# Mutating a nanobody against a Paenibacillus DUF3024 protein

The target was a DUF3024 domain-containing protein from Paenibacillus.

Target sequence: MDDFTKKRIQKIMNNYTENALPEHIKSQIKVGYKIRGNNVTLFQERQAFRSDQWVQLPIAQFRLAENVWKVYWQDSKNKWHFVDDIEPSENFEAQLEIVNNGHNGVFMLY

Starting nanobody, numbered sequentially rather than by an antibody scheme: DVQLQASGGGSVQAGGSLRLSCVASQNISDINKLGWYRQVPGSQRERVALIYNELNYYAGSVEGRFTISRDNAKNSIYLQMNNLKPEDSAVYYCRADLYGIYWGQGTQVTVSS

This is the structural model for those sequences.
């Protein structure tokens, strides 16, 4: 994606990940993101039960193609699948809001 | 493609225990993400327990009381629920993430005070 779009997405995601979780959850779980090419990947980060190991659990991936954002979920073999009942959209914030609201259990922030 | 059969729900008094079972229609030994979820009417499903890459994760409200486990030989995942509270009353669903998201049909847990 071009530099203007990347900087815009970074502003949105910085604000989102800083404010996404309720205060009582933030001590145990963090939310972060990565941008690679045209892909924006949202993660939760937390420790496993009885472990000091911090783990990144993918939540969703937003892929930009042909000027629209498609939303993907990751299976247990690390393959990404398009969520076919989420309409592609030019509006990144709309796609992020769908993920934030869980989409009937498909996405879990915490 | 994958069918999940949940069982083990029921009614118990507060402080009681239940063990939920979920049997998959196919081999689950290579599945690295398996979970139990619960839902009360009018609310979104919440994840209560997860196995991910052989590590276990729990919601704060159930940590120390619930234990998720799997038995690959029986194609099954379990949720042991101890010291049950009225707020644990919900329909409990197992979930497997394969080439699609597969849910069990749910099993009702009702905890009376």
């Amino acid at each position: 994606m071009d530099d203007f779009t990347k900087k815009r997405i970074q502003k949105i995601m910085n604000n989102y990940t800083e404010n996404a979780l309720p205060e009582h959850i933030k001590s145990q779980i963090k939310v972060g993101y990565k941008i690679r090419g045209n892909n924006v990947t949202l993660f939760q980060e937390r420790q496993a039960f009885r472990s000091d190991q911090w783990v990144q659990l993918p939540i969703a991936q937003f892929r930009l193609a042909e000027n629209v954002w498609k939303v993907y979920w990751q299976d247990s073999k690390n393959k990404w699948h398009f969520v076919d009942d989420i309409e592609p959209s030019e509006n990144f914030e709309a796609q992020l809001e769908i993920v934030n609201n869980g989409h009937n259990g498909v996405f879990m922030l915490y | 493609d994958v069918q999940l059969q949940a069982s083990g729900g029921g009614s118990v008094q507060a402080g009681g225990s239940l063990r939920l079972s979920c049997v998959a229609s196919q081999n689950i030994s290579d599945i690295n993400k398996l979970g139990w979820y619960r839902q009360v009417p009018g609310s979104q499903r919440e994840r209560v327990a997860l196995i991910y890459n052989e590590l276990n994760y729990y919601a704060g409200s159930v940590e120390g009381r619930f234990t998720i486990s799997r038995d690959n030989a029986k194609n099954s995942i379990y949720l042991q629920m101890n010291n049950l509270k009225p707020e644990d009353s919900a329909v409990y669903y197992c979930r497997a993430d394969l080439y699609g998201i597969y849910w069990g049909q749910g099993t009702q847990v009702t905890v009376s005070s």

Every structure and every effect on binding described here was a computational prediction, not a measurement.

## Round 1: K33Y

The binder's K33, in CDR1, rested against target S76. The thing to know about K33Y is that it was predicted to weaken the interaction. The mutant could not be placed reliably on the target, so the cause was unclear, although a rigid ring may have fitted less well than flexible lysine.

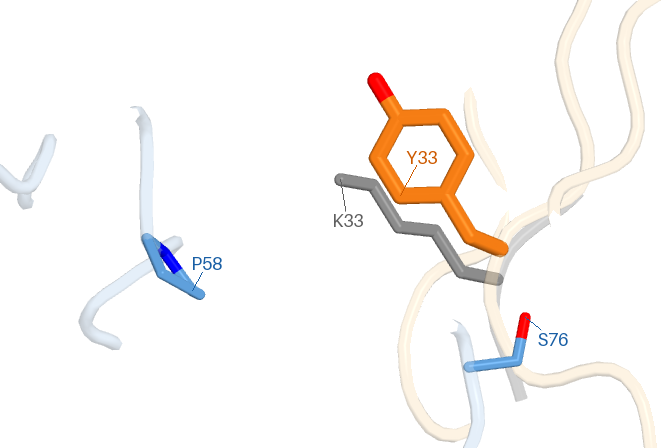
K33Y near target P58 and S76, with the old side chain gray, the new one orange and target residues blue. Dashes in these pictures mark polar contacts in a single prediction; some don't hold up in repeat predictions, and the text doesn't count them.

## Round 2: K33Q + L55V

Binder K33 lay against target S76, and L55, in CDR2, against target A48. The sequence containing K33Q + L55V was predicted to bind far more loosely than the starting design. No dependable binding geometry emerged, and the cost of losing a charge could not be separated from that of shortening the leucine.

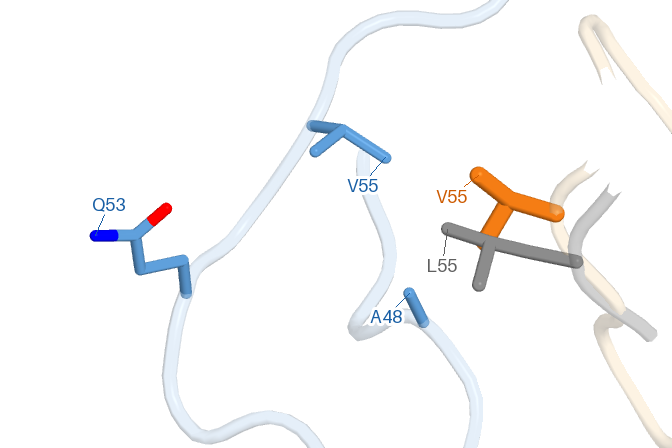
L55V beside target A48, Q53 and V55.

## Round 3: Y58G

In CDR2, Y58 packed against target F49 while its backbone hydrogen-bonded to target R46. Introduced into the binder, Y58G compromised the computed affinity. The model left the complex uncertain, but glycine plausibly both removed the packing surface and loosened the backbone.

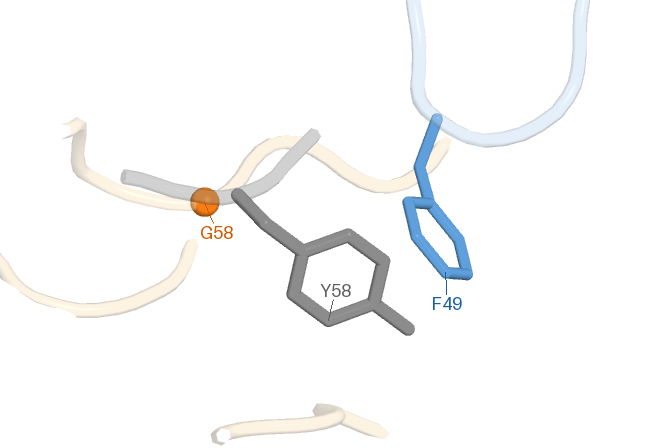
Y58G beside target F49.

## Round 4: Y58R

The same binder tyrosine, partner to target R46 and F49, became arginine. The predicted outcome for engagement of the target was a large loss, and the starting design stood. No trustworthy contacts could be read, though a charged, flexible chain was probably a poor substitute for a ring against F49.

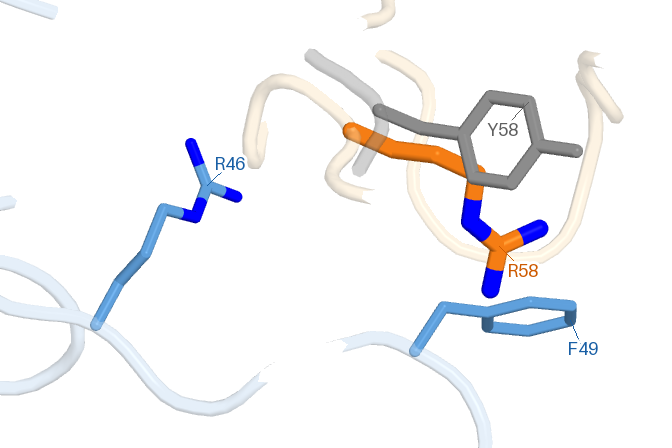
Y58R with target R46 and F49.

## Round 5: Y57I

The neighbouring CDR2 residue, Y57, lay along target R46, Q47 and A48. The main point about Y57I is that it strengthened the modelled interaction, and it was carried forward.

Isoleucine kept contact with target R46 but exchanged the other partners for target V55 and L57. Binder L50 also came to rest on target L57. A compact, branched side chain may have let these aliphatic residues gather into a better-fitting hydrophobic cluster.

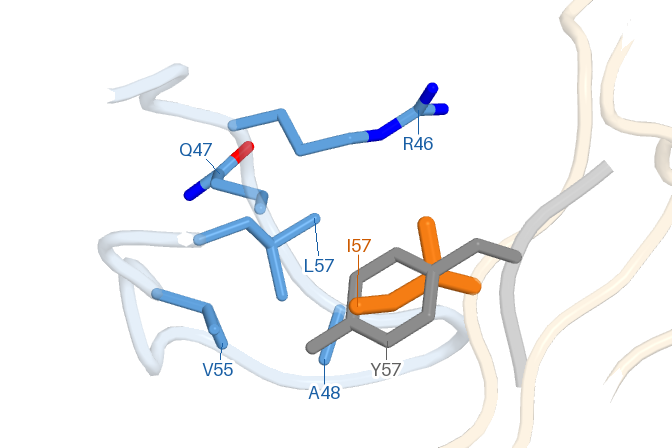
Y57I among target R46, Q47, A48, V55 and L57.

## Round 6: R95S + Y99P

In CDR3, R95 hydrogen-bonded to the backbone of target G105, while Y99 only grazed target W73, D75 and H81. The sequence containing R95S + Y99P was predicted to bind about as tightly as the best design so far, and was not kept.

Serine made no stable contact, but proline settled on target W73. Binder I31 and R47 gained packing against target K77 and M108, respectively. These additions may have offset the lost hydrogen bond.

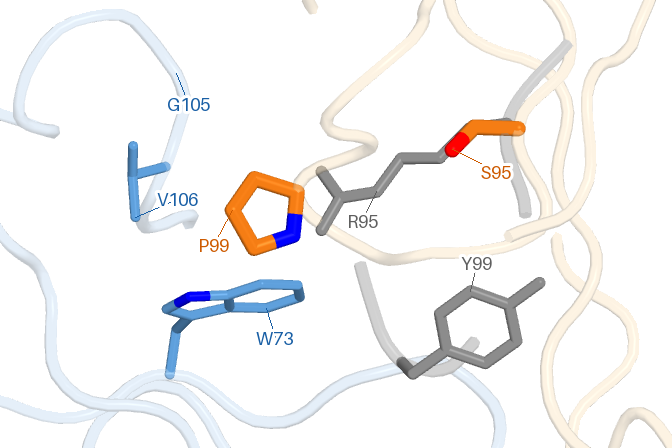
R95S + Y99P near target W73, G105 and V106, with the old binder superimposed on the new pose.

## Round 7: R95Y

Binder R95, with its hydrogen bond to target G105, was next mutated alone. Introducing R95Y severely compromised the expected affinity, and the model settled on no reliable arrangement. Since serine had been tolerated alongside Y99P, the ring's bulk was a likelier cause than the missing bond alone.

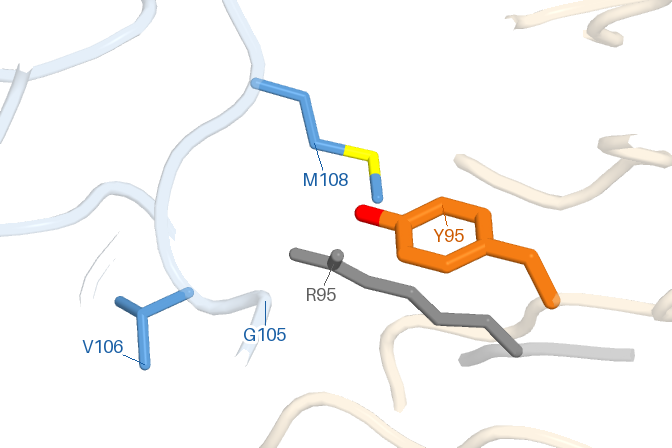
R95Y near target G105, V106 and M108.

## Round 8: D30N + I57L

D30, in CDR1, formed a salt bridge with target K77, and binder I57 touched target R46, V55 and L57. The computed outcome of D30N + I57L for target engagement was essentially no change, and neither mutation was retained.

A hydrogen bond from the backbone of binder N30 replaced the salt bridge. The new leucine met target R46, A48 and L57, while binder D97 lost its backbone-to-backbone bond with target S76. Both substitutions roughly preserved size and may have been mild, although opposing effects could have cancelled.

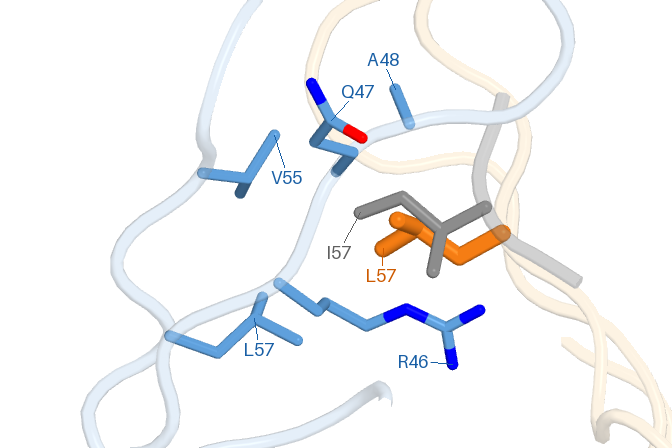
I57L among target R46, Q47, A48, V55 and L57.

## Round 9: Y52W

Y52, in CDR2, sat against target V55 and L57. The thing to note about Y52W is that it weakened the predicted interaction.

Tryptophan covered target Q56, L57 and P58, and CDR1 gained hydrogen bonds to target Q74, S76 and K77. However, binder D30 lost its salt bridge, and binder Y37 and L50 lost their packing on target M108 and L57, respectively. The larger ring seemingly shifted the binder at the expense of more useful contacts.

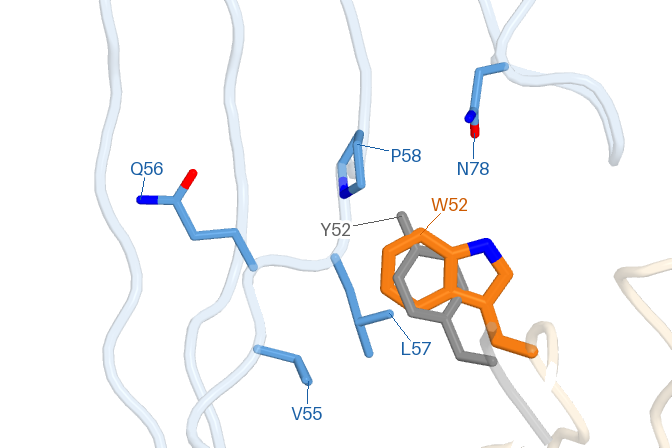
Y52W with target V55, Q56, L57, P58 and N78.

## Round 10: Y99D

Binder Y99 made only glancing contact with target W73, D75 and H81. The sequence containing Y99D was predicted to bind more tightly and became the best design so far.

Aspartate merely brushed target W73, while binder I31 gained packing on target S76. The local contacts did not explain the gain, though removing a little-used ring may have helped CDR1 settle.

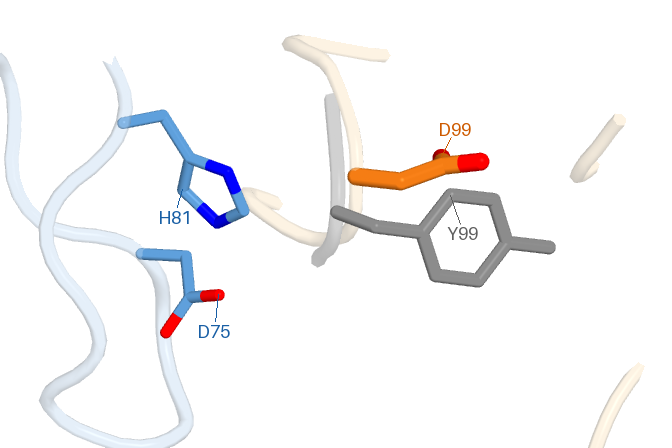
Y99D near target D75 and H81.

## Round 11: K33R + L34I

In CDR1, K33 leaned on target S76 and hydrogen-bonded to it through the binder backbone, whereas L34 had no lasting target contact. Introduced together, K33R + L34I improved the computed affinity, and both were carried forward.

Arginine kept the packing and traded the backbone bond for hydrogen bonds to target Q74 and N78. Its guanidinium group, able to donate to several acceptors at once, offered a plausible explanation. Binder I34 made no steady contact, but an indirect contribution could not be excluded.

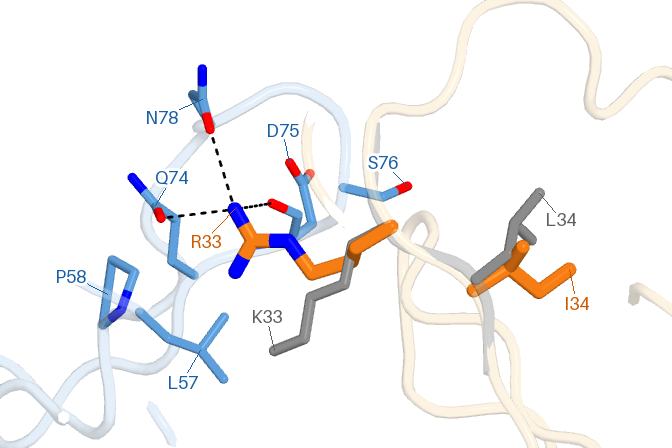
K33R + L34I with target L57, P58, Q74, D75, S76 and N78.

## Round 12: Y58M + D97Y

Binder Y58 engaged target R46 and F49, while D97, in CDR3, packed against target W73 and bonded through its backbone to target S76. For target engagement, the predicted outcome of Y58M + D97Y was a large loss.

Methionine kept the same partners. Binder Y97 kept the backbone bonds but left target W73 to lie on D75 and S76. Binder R47 gained a hydrogen bond to target Q44, and binder R33 lost its bond to target N78. Either removing the ring at 58 or adding bulk at 97 could have been responsible.

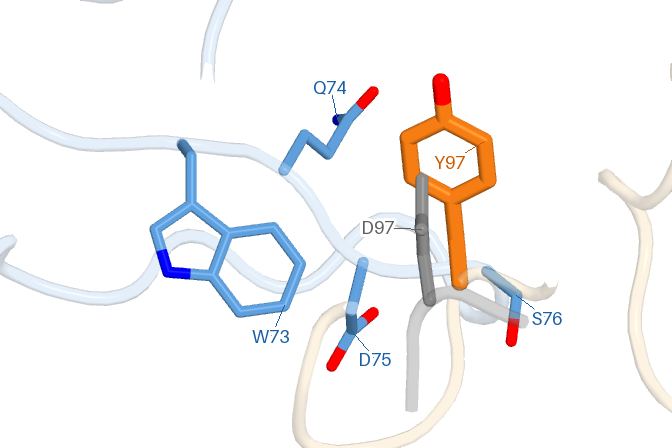
D97Y beside target W73, Q74, D75 and S76.

## Round 13: L55V

Binder L55 now reached both A48 and Q53 of the target. The point to take from L55V alone is that it weakened the modelled interaction.

Valine touched only A48, suggesting that leucine's extra reach mattered. Farther away, binder N32 gained a hydrogen bond to the backbone of target S76, and binder R33 lost its bond to target N78.

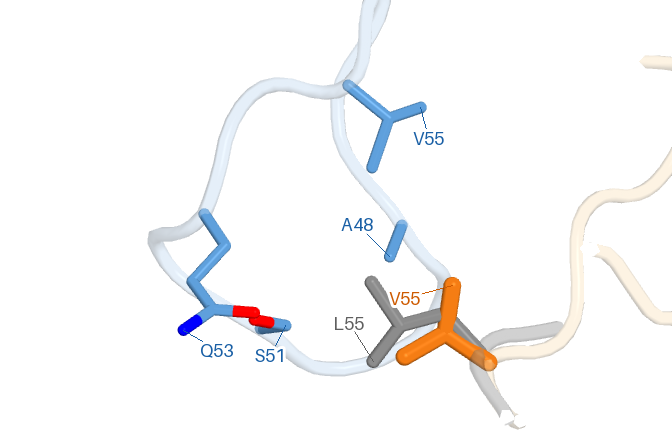
L55V near target A48, S51, Q53 and V55.

## Round 14: Y58E

Glutamate replaced binder Y58, which rested on target F49 and bonded to target R46. The sequence containing Y58E was expected to bind far more loosely than the best design so far.

Both local contacts survived, but binder E63 parted from target F49, binder Y52 from target V55, and binder R33 from target N78. New CDR1 hydrogen bonds to the target backbone at Q74 and S76 apparently did not compensate. As with the other replacements here, losing the ring was the likely cost, perhaps worsened by repulsion from E63.

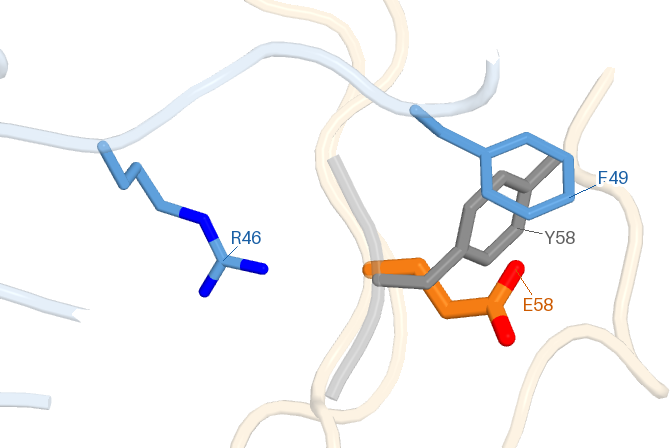
Y58E with target R46 and F49.

## Round 15: N32Q

N32, in CDR1, nestled against target S76, paired with it backbone to backbone, and hydrogen-bonded to target N78. Introduced into the binder, N32Q gave a greatly compromised predicted affinity.

Glutamine scarcely reached S76. Binder I31 and R33 also lost their packing there, and binder D30 lost its salt bridge, although R33 gained hydrogen bonds to target Q74 and S76. One extra methylene appeared enough to unseat a closely fitted loop.

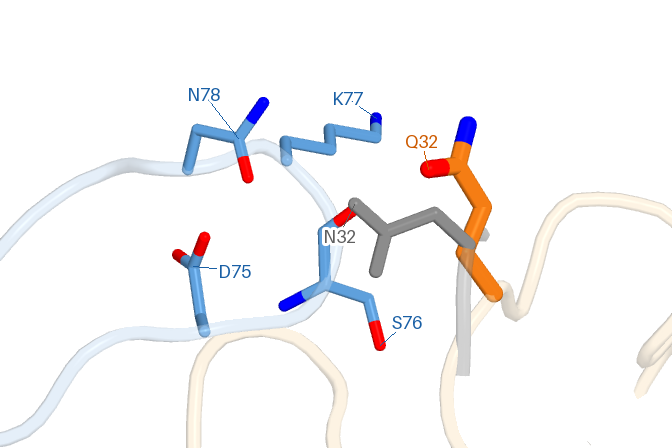
N32Q beside target D75, S76, K77 and N78.

## Round 16: L98N + I101F

In CDR3, L98 skimmed target W73, D75, S76 and H81, while I101 packed against target W73 and V106. The computed outcome of L98N + I101F for engagement was a large loss.

Phenylalanine kept only V106, and asparagine took up contact with W73. Binder R95 lost its bond to target G105, and CDR1 gave up contacts with target S76 and N78 while gaining others with K77 and P58. A poorly fitting ring or a partly buried amide could each have caused the loss.

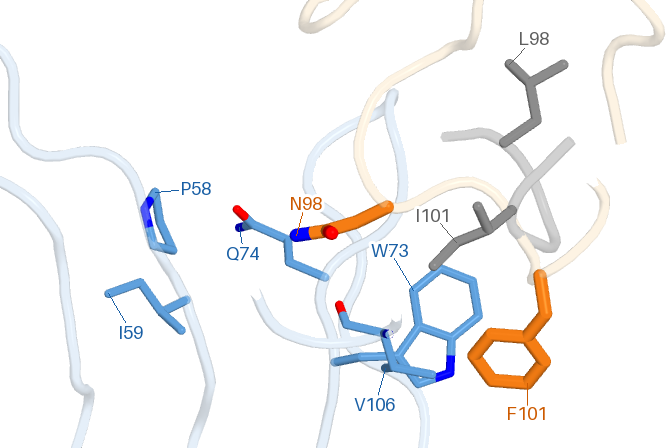
L98N + I101F near target P58, I59, W73, Q74 and V106, with the old binder superimposed on the new pose.

## The resulting design

The best design overall carried K33R + L34I + Y57I + Y99D. It was predicted to bind far better than the starting nanobody, and its interface was modelled with confidence.

Final sequence: DVQLQASGGGSVQAGGSLRLSCVASQNISDINRIGWYRQVPGSQRERVALIYNELNIYAGSVEGRFTISRDNAKNSIYLQMNNLKPEDSAVYYCRADLDGIYWGQGTQVTVSS

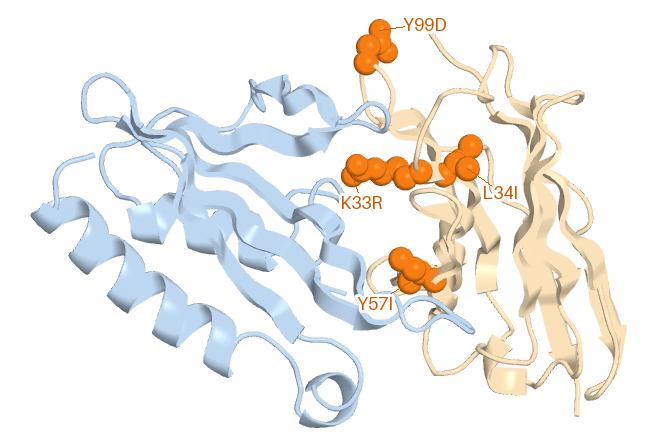
The final complex, with the target pale blue, the binder pale orange and side chains that differ from the start as orange spheres.

## What the target wants from a binder

At the target's Q74–N78 stretch, the predictions favored a closely fitted, polar CDR1. Binder N32 and R33 supplied hydrogen bonds and joined I31 against target S76, although arginine was tested only together with I34. Binder D30 paired with target K77, a salt bridge that appeared replaceable in one double mutant.

Across target R46–F49 and Q53–L57, they favored hydrophobic CDR2 side chains of particular sizes: tyrosine over tryptophan at 52, leucine over valine at 55, a branched aliphatic residue at 57, and tyrosine at 58 against target F49.

In CDR3, they favored keeping D97 and I101 against target W73, though each was changed only in a pair, and preferred aspartate to tyrosine at the peripheral position 99. Framework Y37 and W103 covered target M108 but were never varied.

The changes most clearly disfavored were removing the ring at binder position 58, lengthening 32, shortening 55, enlarging 52, and placing tyrosine at 33 or 95.